# A helical minibinder against a tail assembly chaperone

The binder covers a helical surface of its target, a tail assembly chaperone. Small alanines lie there among larger hydrophobic side chains, with charged and polar residues around them and a loop near the C-terminus alongside. The binder has 69 residues and presents two helices to this surface.

Target sequence: MTDNTYHVVNIDLTDAEELKPDVHLEVAGTRLDLPNLTNAELPIELVQAILLVKSRQVLTDEENAAVFATFLAYFQTMKPNFWNALRKTERPIEYLVATVKAWAEESGLDPKAFSSTPSGNTTGQR

Starting binder: SDEELRRFLILLAKELEKFGERIIADAEADGKPLTPDERDLAQLLFDIAEEVRADAEVVGERIERARRQ

Modelled complex:
């Protein structure tokens, strides 16, 4: 018979961490107001991607694609007008990559983790 | 290069599909039906993955056209 002891985990709400300023971008004629990527209030899906970026390791091709899939899903759910605008450009993936890099840089993260991400147009028409 | 771009688009589509499949698998593991929000997100991820795969095919055709000289 096993009887485990559990420690109660509490948080101190009186010392809440100060929120960092939002990031403001203009991409393909669209203005974005985005939360700082270092804030604790980001969606849990983005937190995993941000931890990979913060590792400062060179991401594998699979990790790189997974990070961008996470950000794409975020834009589709939280900024659908922006994603729809990018899909109408000649270079939607290039704009996606540039937007994520700018967002990370303005948040104070090292964008070097994204340096191997390819860019280019998928054609002039969608 | 276009070959690197095509490979990235295929990987991106696969990761989007995995994400949608994970939403479904997590609900099944909990024995709960998908919420409307979960269903909508999974469907959007699958729809975007289809669009990304179509883009990869366009890039692939561009590669093949460049090789037919």
């Amino acid at each position: 018979m096993t009887d485990n002891t559990y420690h109660v985990v509490n948080i101190d709400l009186t010392d809440a961490e100060e929120l960092k300023p939002d990031v403001h971008l203009e991409v393909a004629g669209t203005r974005l107001d985005l939360p700082n990527l270092t804030n604790a209030e980001l969606p849990i899906e983005l937190v995993q991607a941000i931890l990979l970026v913060k590792s400062r390791q060179v991401l594998t091709d699979e990790e790189n694609a997974a990070v961008f899939a996470t950000f794409l899903a975020y834009f589709q759910t939280m900024k659908p007008n922006f994603w729809n605008a990018l899909r109408k450009t000649e270079r939607p993936i290039e704009y996606l990559v540039a937007t994520v890099k700018a967002w990370a840089e303005e948040s104070g993260l090292d964008p070097k983790a994204f340096s191997s991400t390819p860019s280019g147009n998928t054609t002039g028409q969608r | 290069s276009d070959e690197e771009l095509r490979r990235f688009l295929i990987l991106l589509a696969k990761e989007l599909e995995k994400f949608g499949e994970r939403i479904i698998a997590d609900a099944e593991a909990d024995g709960k039906p998908l919420t409307p929000d979960e269903r909508d997100l999974a469907q959007l991820l699958f729809d975007i993955a289809e669009e990304v795969r179509a883009d990869a095919e366009v890039v692939g055709e561009r590669i093949e056209r460049a090789r037919r000289q």

Every structure and effect described here comes from computational prediction, not measurement. Each variant is compared with the parent sequence, the best design up to that point, and its mutations are carried forward only if it ranks higher.

## 1. Leu16Phe/Val58Leu

Binder Leu16, in the first helix, rests against target Ala69 and Leu72, while Val58, in the second, grazes target Thr122 and Thr123. The double mutation ranks lower. The variant cannot be placed reliably on the target, so contacts do not reveal which change is responsible.

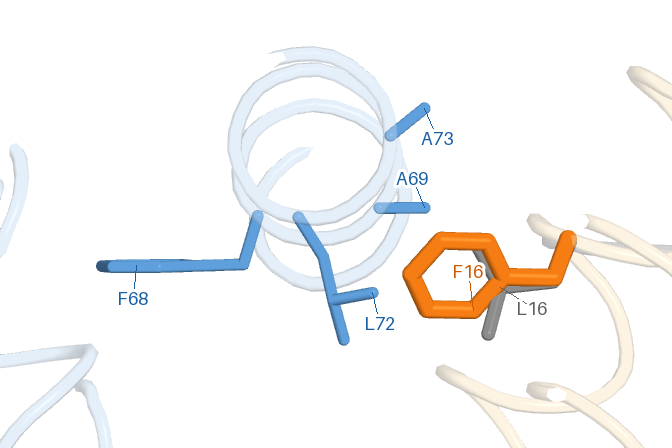
Leu16Phe, laid onto the parent's pose near target Phe68, Ala69, Leu72 and Ala73, with the old side chain gray, the new one orange and target residues blue. The close-ups each come from a single predicted structure, whose polar contacts are dashed; the text goes by what most predictions agree on, which may be fewer bonds.

## 2. Val52Phe

Val52, in the binder's second helix, makes no consistent contact with the target. Phenylalanine here is predicted to strengthen binding and is carried forward. The ring reaches target Leu72, Trp83 and Ile93, probably covering a hydrophobic patch that valine is too short to reach.

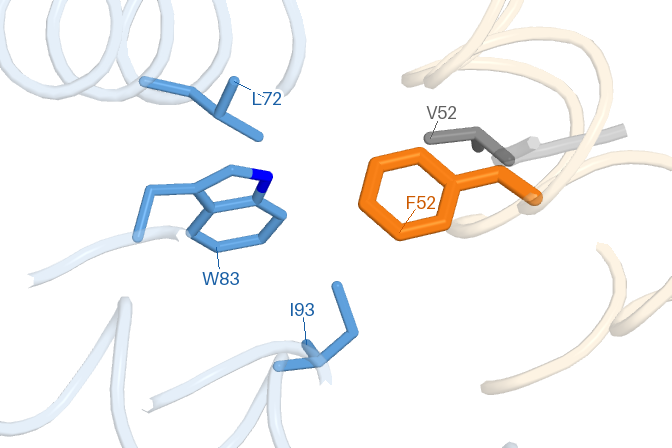
Val52Phe with target Leu72, Trp83 and Ile93.

## 3. Leu16Tyr/Leu45Arg

Binder Leu16 touches target Ala69 and Leu72, and Leu45, in the second helix, touches target Ala73. The calculation favors the pair, and both mutations enter the parent sequence.

Tyr16 keeps the leucine's contacts, extends to target Ala73, and hydrogen-bonds to that residue's backbone and to target Gln76. Arg45 has no regular partner in this model. A broad ring plausibly suits the low surface formed by alanines, although this variant does not separate the two mutations.

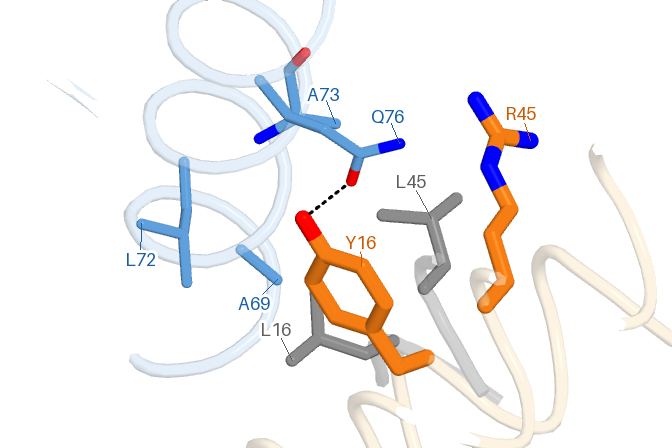
Leu16Tyr/Leu45Arg with target Ala69, Leu72, Ala73 and Gln76.

## 4. Arg7Ser/Glu15Thr/Glu51Asp

Binder Arg7 and Glu51 form salt bridges with target Asp61 and Arg87, respectively, while Glu15 lies across target Ala65, Ala66 and Ala69. Shortening all three is predicted to weaken binding greatly. Ser7 loses touch with the target, Thr15 gives up Ala65, and Asp51 only brushes Arg87. The lost charge pairs and reduced packing may both contribute.

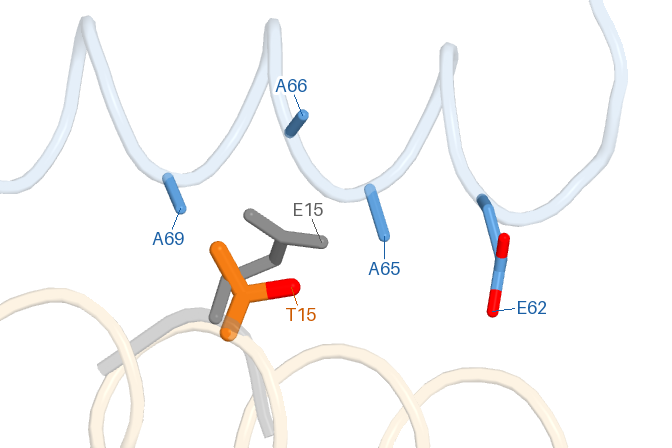
Glu15Thr with target Glu62, Ala65, Ala66 and Ala69.

## 5. Arg7Tyr/Leu12Ile/Leu41Tyr

In the parent sequence, Arg7 pairs with target Asp61, Leu12 sits on target Ala65 and Ala69, and Leu41 just reaches target Gln76. This variant ranks far lower and yields no dependable model of the complex. Tyrosine cannot replace arginine's charge, and β-branched isoleucine may fit poorly in the first helix, but neither explanation is tested alone.

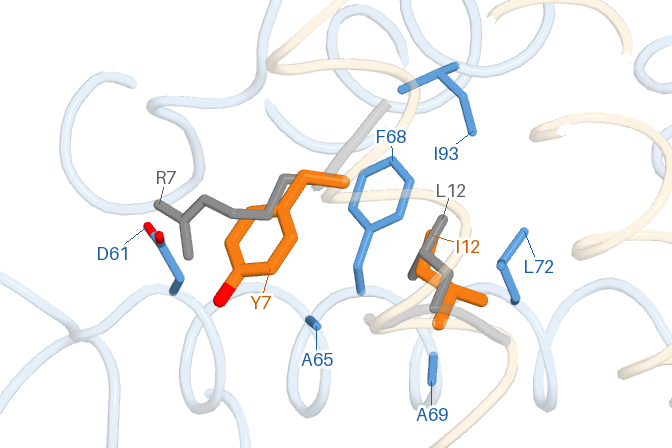
Arg7Tyr/Leu12Ile with target residues including Asp61, Ala65 and Ala69.

## 6. Glu4Asp/Leu12Lys

Binder Glu4 meets Pro118 in the target's loop, and Leu12 covers target Ala65 and Ala69. The combination is strongly disfavored by the calculation, and its placement is uncertain. One likely cost is burying lysine's charge against methyl groups that cannot compensate for it.

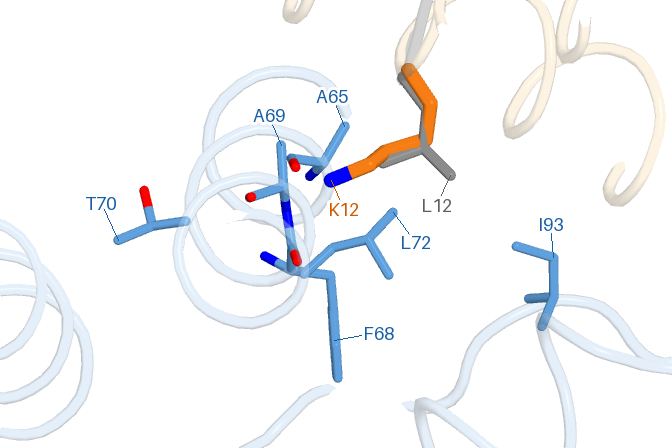
Leu12Lys, laid onto the parent's pose near target Ala65, Phe68, Ala69 and Leu72.

## 7. Asp2Asn/Tyr16Val/Leu44His

Binder Asp2 has no lasting target contact, and Leu44 skims target Gln76. Tyr16 spans target Ala69, Leu72 and Ala73, with hydrogen bonds to Ala73 and Gln76. Predicted binding is much weaker with these three mutations.

Val16 retains only a slight contact with Ala69, His44 grazes target Gln76 and Trp83, and Asn2 stays unengaged. Loss of the ring at position 16 is the likeliest cause, though it is not isolated.

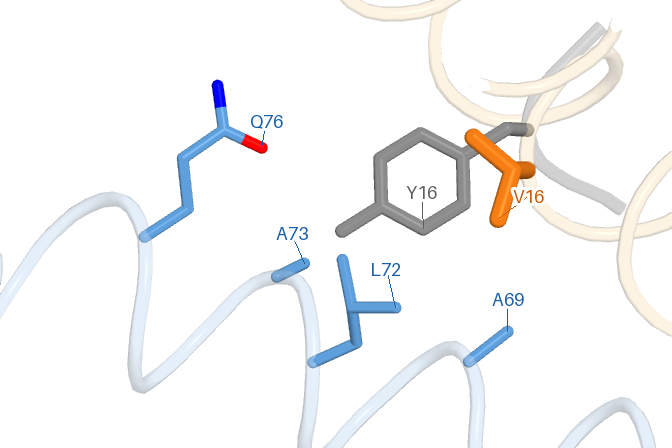
Tyr16Val with target Ala69, Leu72, Ala73 and Gln76.

## 8. Glu4Tyr/Glu15Met/Leu44His

Binder Glu4 contacts target Pro118, Glu15 contacts target Ala65, Ala66 and Ala69, and Leu44 lightly touches target Gln76. The variant falls far below the parent sequence in rank. Without a trustworthy bound structure, the contacts offer no explanation.

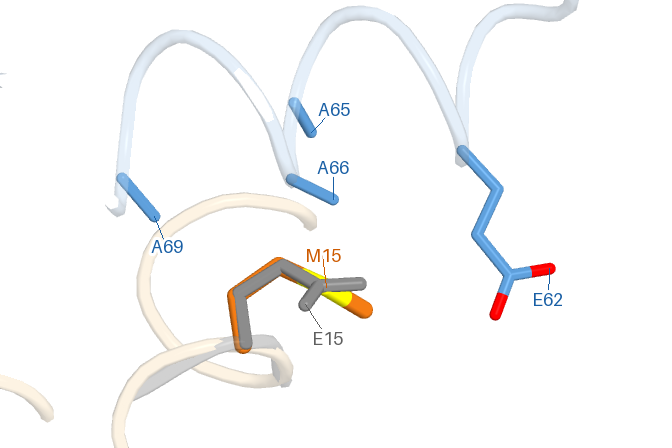
Glu15Met with target Glu62, Ala65, Ala66 and Ala69.

## 9. Tyr16Phe

This mutation removes the hydroxyl from binder Tyr16, which hydrogen-bonds to target Gln76 and the Ala73 backbone. The ranking is essentially unchanged, so the parent sequence keeps tyrosine. Phe16 still covers target Ala69, Leu72 and Ala73, suggesting that the ring matters more than the hydrogen bonds.

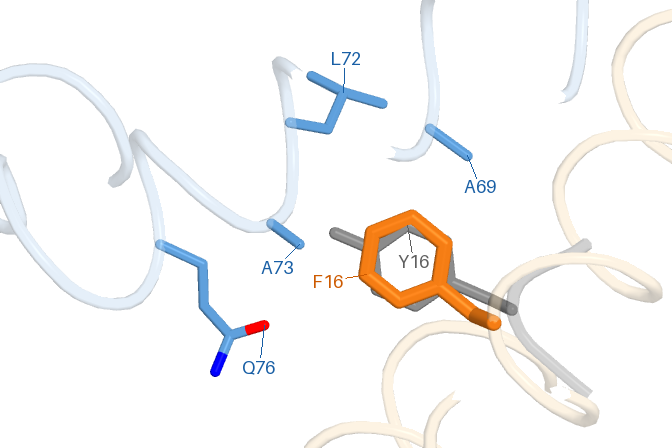
Tyr16Phe with target Ala69, Leu72, Ala73 and Gln76.

## 10. Glu15Gln/Glu51Lys

Binder Glu15 lies over target Ala65, Ala66 and Ala69, and Glu51 pairs with target Arg87. Together, the mutations are predicted to weaken binding.

Gln15 keeps Ala66 and Ala69, Lys51 finds no stable partner, and binder Tyr16 loses its hydrogen bond to target Gln76. Placing a positive charge near Arg87 is a plausible cause, although a contribution from Gln15 cannot be excluded.

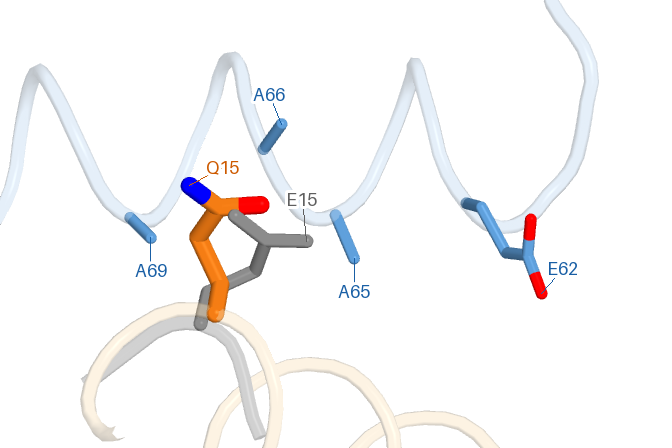
Glu15Gln with target Glu62, Ala65, Ala66 and Ala69.

## 11. Phe19Ala

Binder Phe19, a helical turn beyond Tyr16, leans on target Ala69. Trimming it to alanine is heavily disfavored. Ala19 makes no consistent contact, and Tyr16 no longer packs against target Ala73. The Phe19 ring therefore appears both to cover the target and to support its aromatic neighbor.

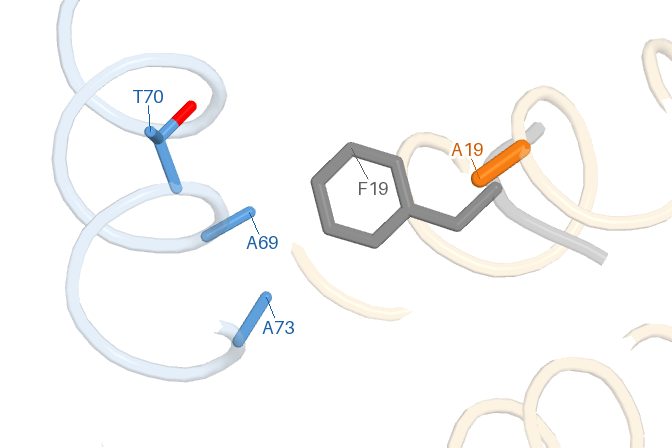
Phe19Ala with target Ala69, Thr70 and Ala73.

## 12. Glu15Gln/Tyr16Phe/Arg65Gln

Binder Glu15 and Tyr16 cover the target's alanines from Ala65 to Ala73, whereas Arg65, late in the second helix, has no regular target partner. This variant ranks higher and becomes the parent sequence.

Gln15 touches target Ala66 and Ala69, Phe16 keeps the ring's contacts, and binder Leu12 now reaches target Leu72. Because Tyr16Phe alone is neutral, the gain presumably involves one or both glutamines, or the combination. The contacts do not settle which.

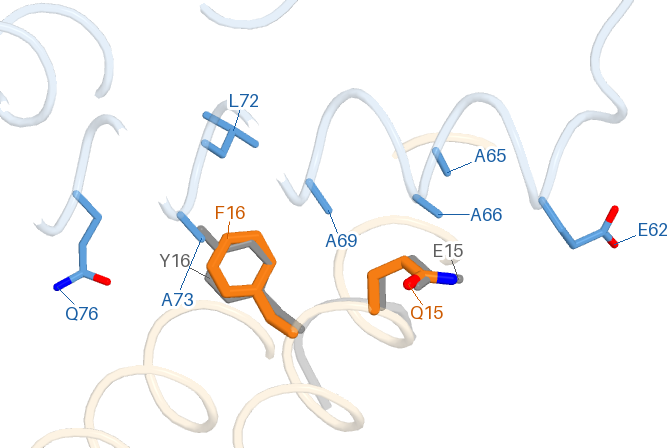
Glu15Gln/Tyr16Phe with target residues including Ala66, Ala69, Leu72 and Ala73.

## 13. Phe16Leu

Binder Phe16 lies against target Ala69, Leu72 and Ala73. Restoring the starting leucine is predicted to weaken binding sharply. Leu16 holds only Leu72, and binder Leu12 loses its own contact with that residue. This single mutation supports the inference that an aromatic ring covers the shallow patch better than a smaller aliphatic group.

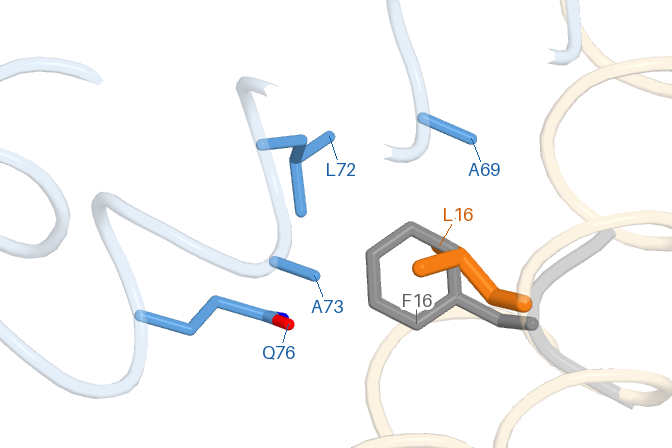
Phe16Leu with target Ala69, Leu72, Ala73 and Gln76.

## 14. Phe8Leu/Gln15Glu/Glu51Asp

Binder Phe8 nestles among target Ala65, Phe68, Ile93, Thr117 and Pro118. Gln15 touches target Ala66 and Ala69, and Glu51 pairs with target Arg87. The calculation strongly disfavors the variant.

Leu8 retains only Ala65, whereas Glu15 keeps both alanines and Asp51 preserves the salt bridge. Binder Arg62 also loses its hydrogen bond to the backbone of target Asn121. The pattern points to the missing Phe8 ring, which links the target's helices and loop, but the other mutations may share the cost.

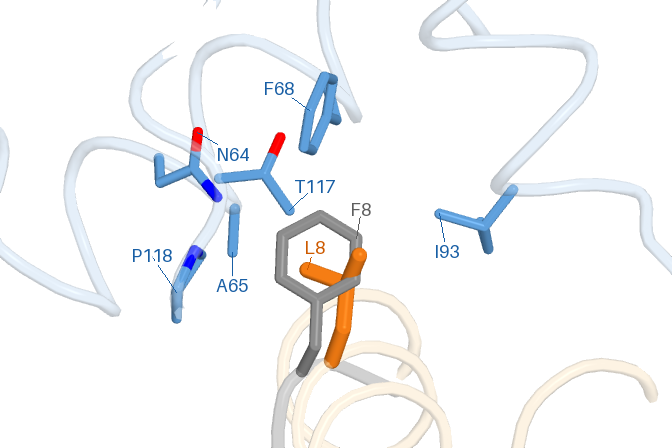
Phe8Leu with target Ala65, Phe68, Ile93, Thr117 and Pro118.

## 15. Ile48Thr/Glu51Asp/Val58Asp

Along the binder's second helix, Ile48 contacts target Gln76 and Trp83, Glu51 pairs with target Arg87, and Val58 brushes target Thr123. Predicted binding stays about the same, and the mutations are not kept.

Thr48 hydrogen-bonds to Gln76 while retaining Trp83, Asp51 trades its salt bridge for contact with target Arg126, and Asp58 remains peripheral. Either the bridge is dispensable or the new contacts offset its loss.

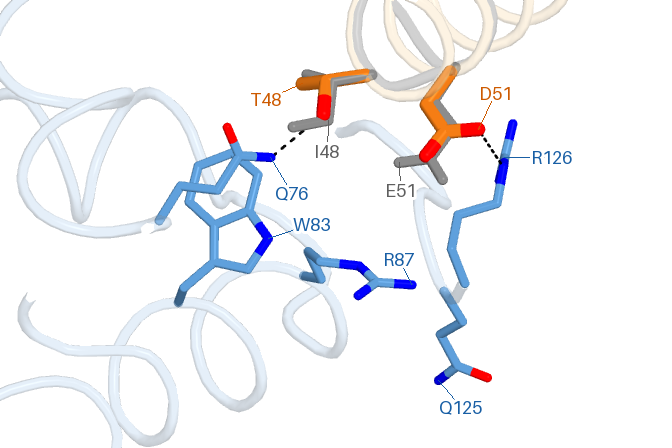
Ile48Thr/Glu51Asp with target Gln76, Trp83, Arg87 and Arg126.

## 16. Val58Asn

Binder Val58 makes only glancing contact with target Thr123. Asparagine ranks about level with valine, leaving the parent sequence unchanged. Asn58 skims target Thr122 and Gly124, probably burying too little surface for its polarity to matter.

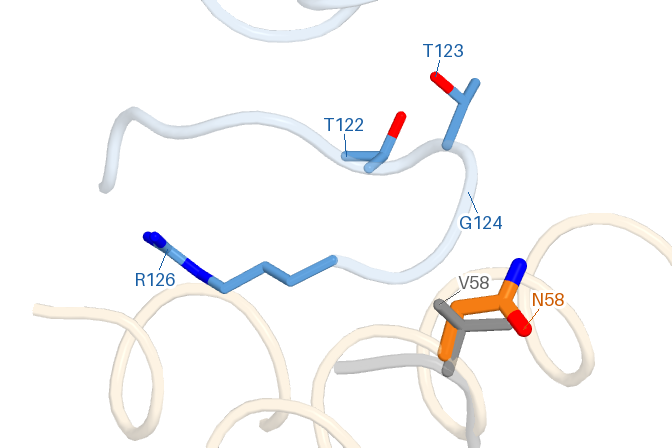
Val58Asn with target Thr122, Thr123, Gly124 and Arg126.

## 17. Val58Gln

A longer amide replaces the same binder valine beside target Thr123. The calculation shows no clear preference, and valine stays. Gln58 only grazes target Thr122 and Thr123, again consistent with a position at the margin of the interface.

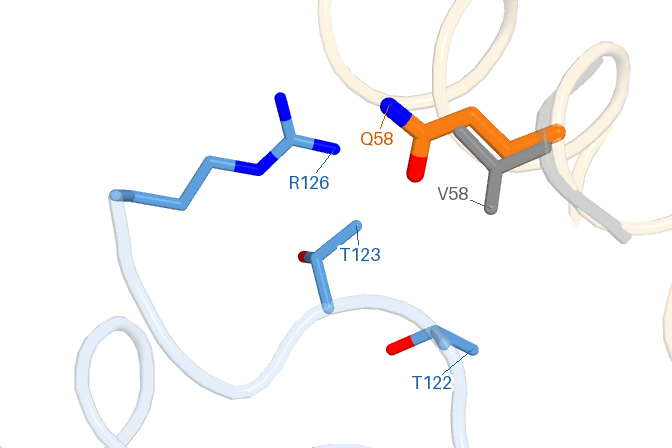
Val58Gln with target Thr122, Thr123 and Arg126.

## 18. Leu5Thr/Leu12Gly/Gln15Trp

Binder Leu5 contacts target Ile93, Pro118 and Gly120. Leu12 meets target Ala65, Ala69 and Leu72, and Gln15 meets target Ala66 and Ala69. The triple mutation ranks far lower, with no well-defined bound arrangement. Glycine removes a central side chain and tends to destabilize helices, while threonine may lose packing and tryptophan may crowd the surface. These possibilities cannot be separated.

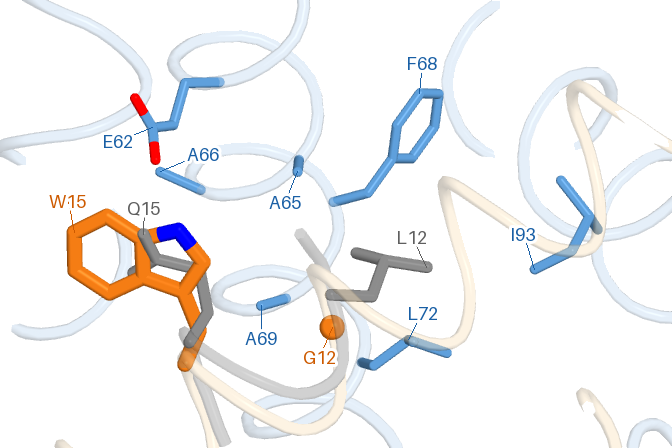
Leu12Gly/Gln15Trp with target residues including Ala65, Ala66, Ala69 and Leu72.

## The resulting design

Variant 12 is the best overall and ranks far above the start, from which it differs by Glu15Gln/Leu16Phe/Leu45Arg/Val52Phe/Arg65Gln. Its interface is predicted with confidence.

Final binder: SDEELRRFLILLAKQFEKFGERIIADAEADGKPLTPDERDLAQLRFDIAEEFRADAEVVGERIEQARRQ

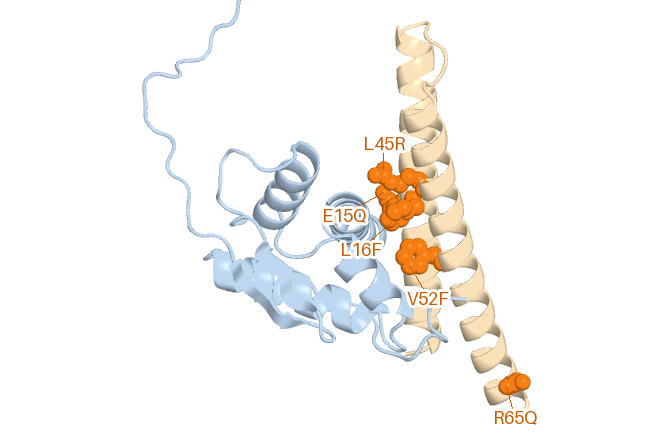
The final complex, with the target pale blue, the binder pale orange and side chains that differ from the start as orange spheres.

## What this target wants from a binder

The predictions favor a first helix that lays large hydrophobic side chains over the target's alanine-rich surface. Single mutations support an aromatic ring at binder position 16, either phenylalanine or tyrosine, and phenylalanine at 19. They also support Phe52 on the second helix, which contacts target Leu72 in the final model. Binder Phe8 and Leu12 appear important too, though that evidence comes from contacts and combined mutations.

Around this core, the final model pairs binder Arg7 with target Asp61 and binder Glu51 with target Arg87. Binder Arg45 and Arg62 hydrogen-bond to target Gln76 and the Asn121 backbone, respectively. The individual value of these polar contacts is untested, and position 58 accepts either amide with little predicted effect.

The calculations argue against shrinking the rings at 16 and 19. With less certainty about the cause, they also disfavor variants that shrink Phe8, replace Leu12 or Arg7, or put a positive charge at 51, opposite target Arg87.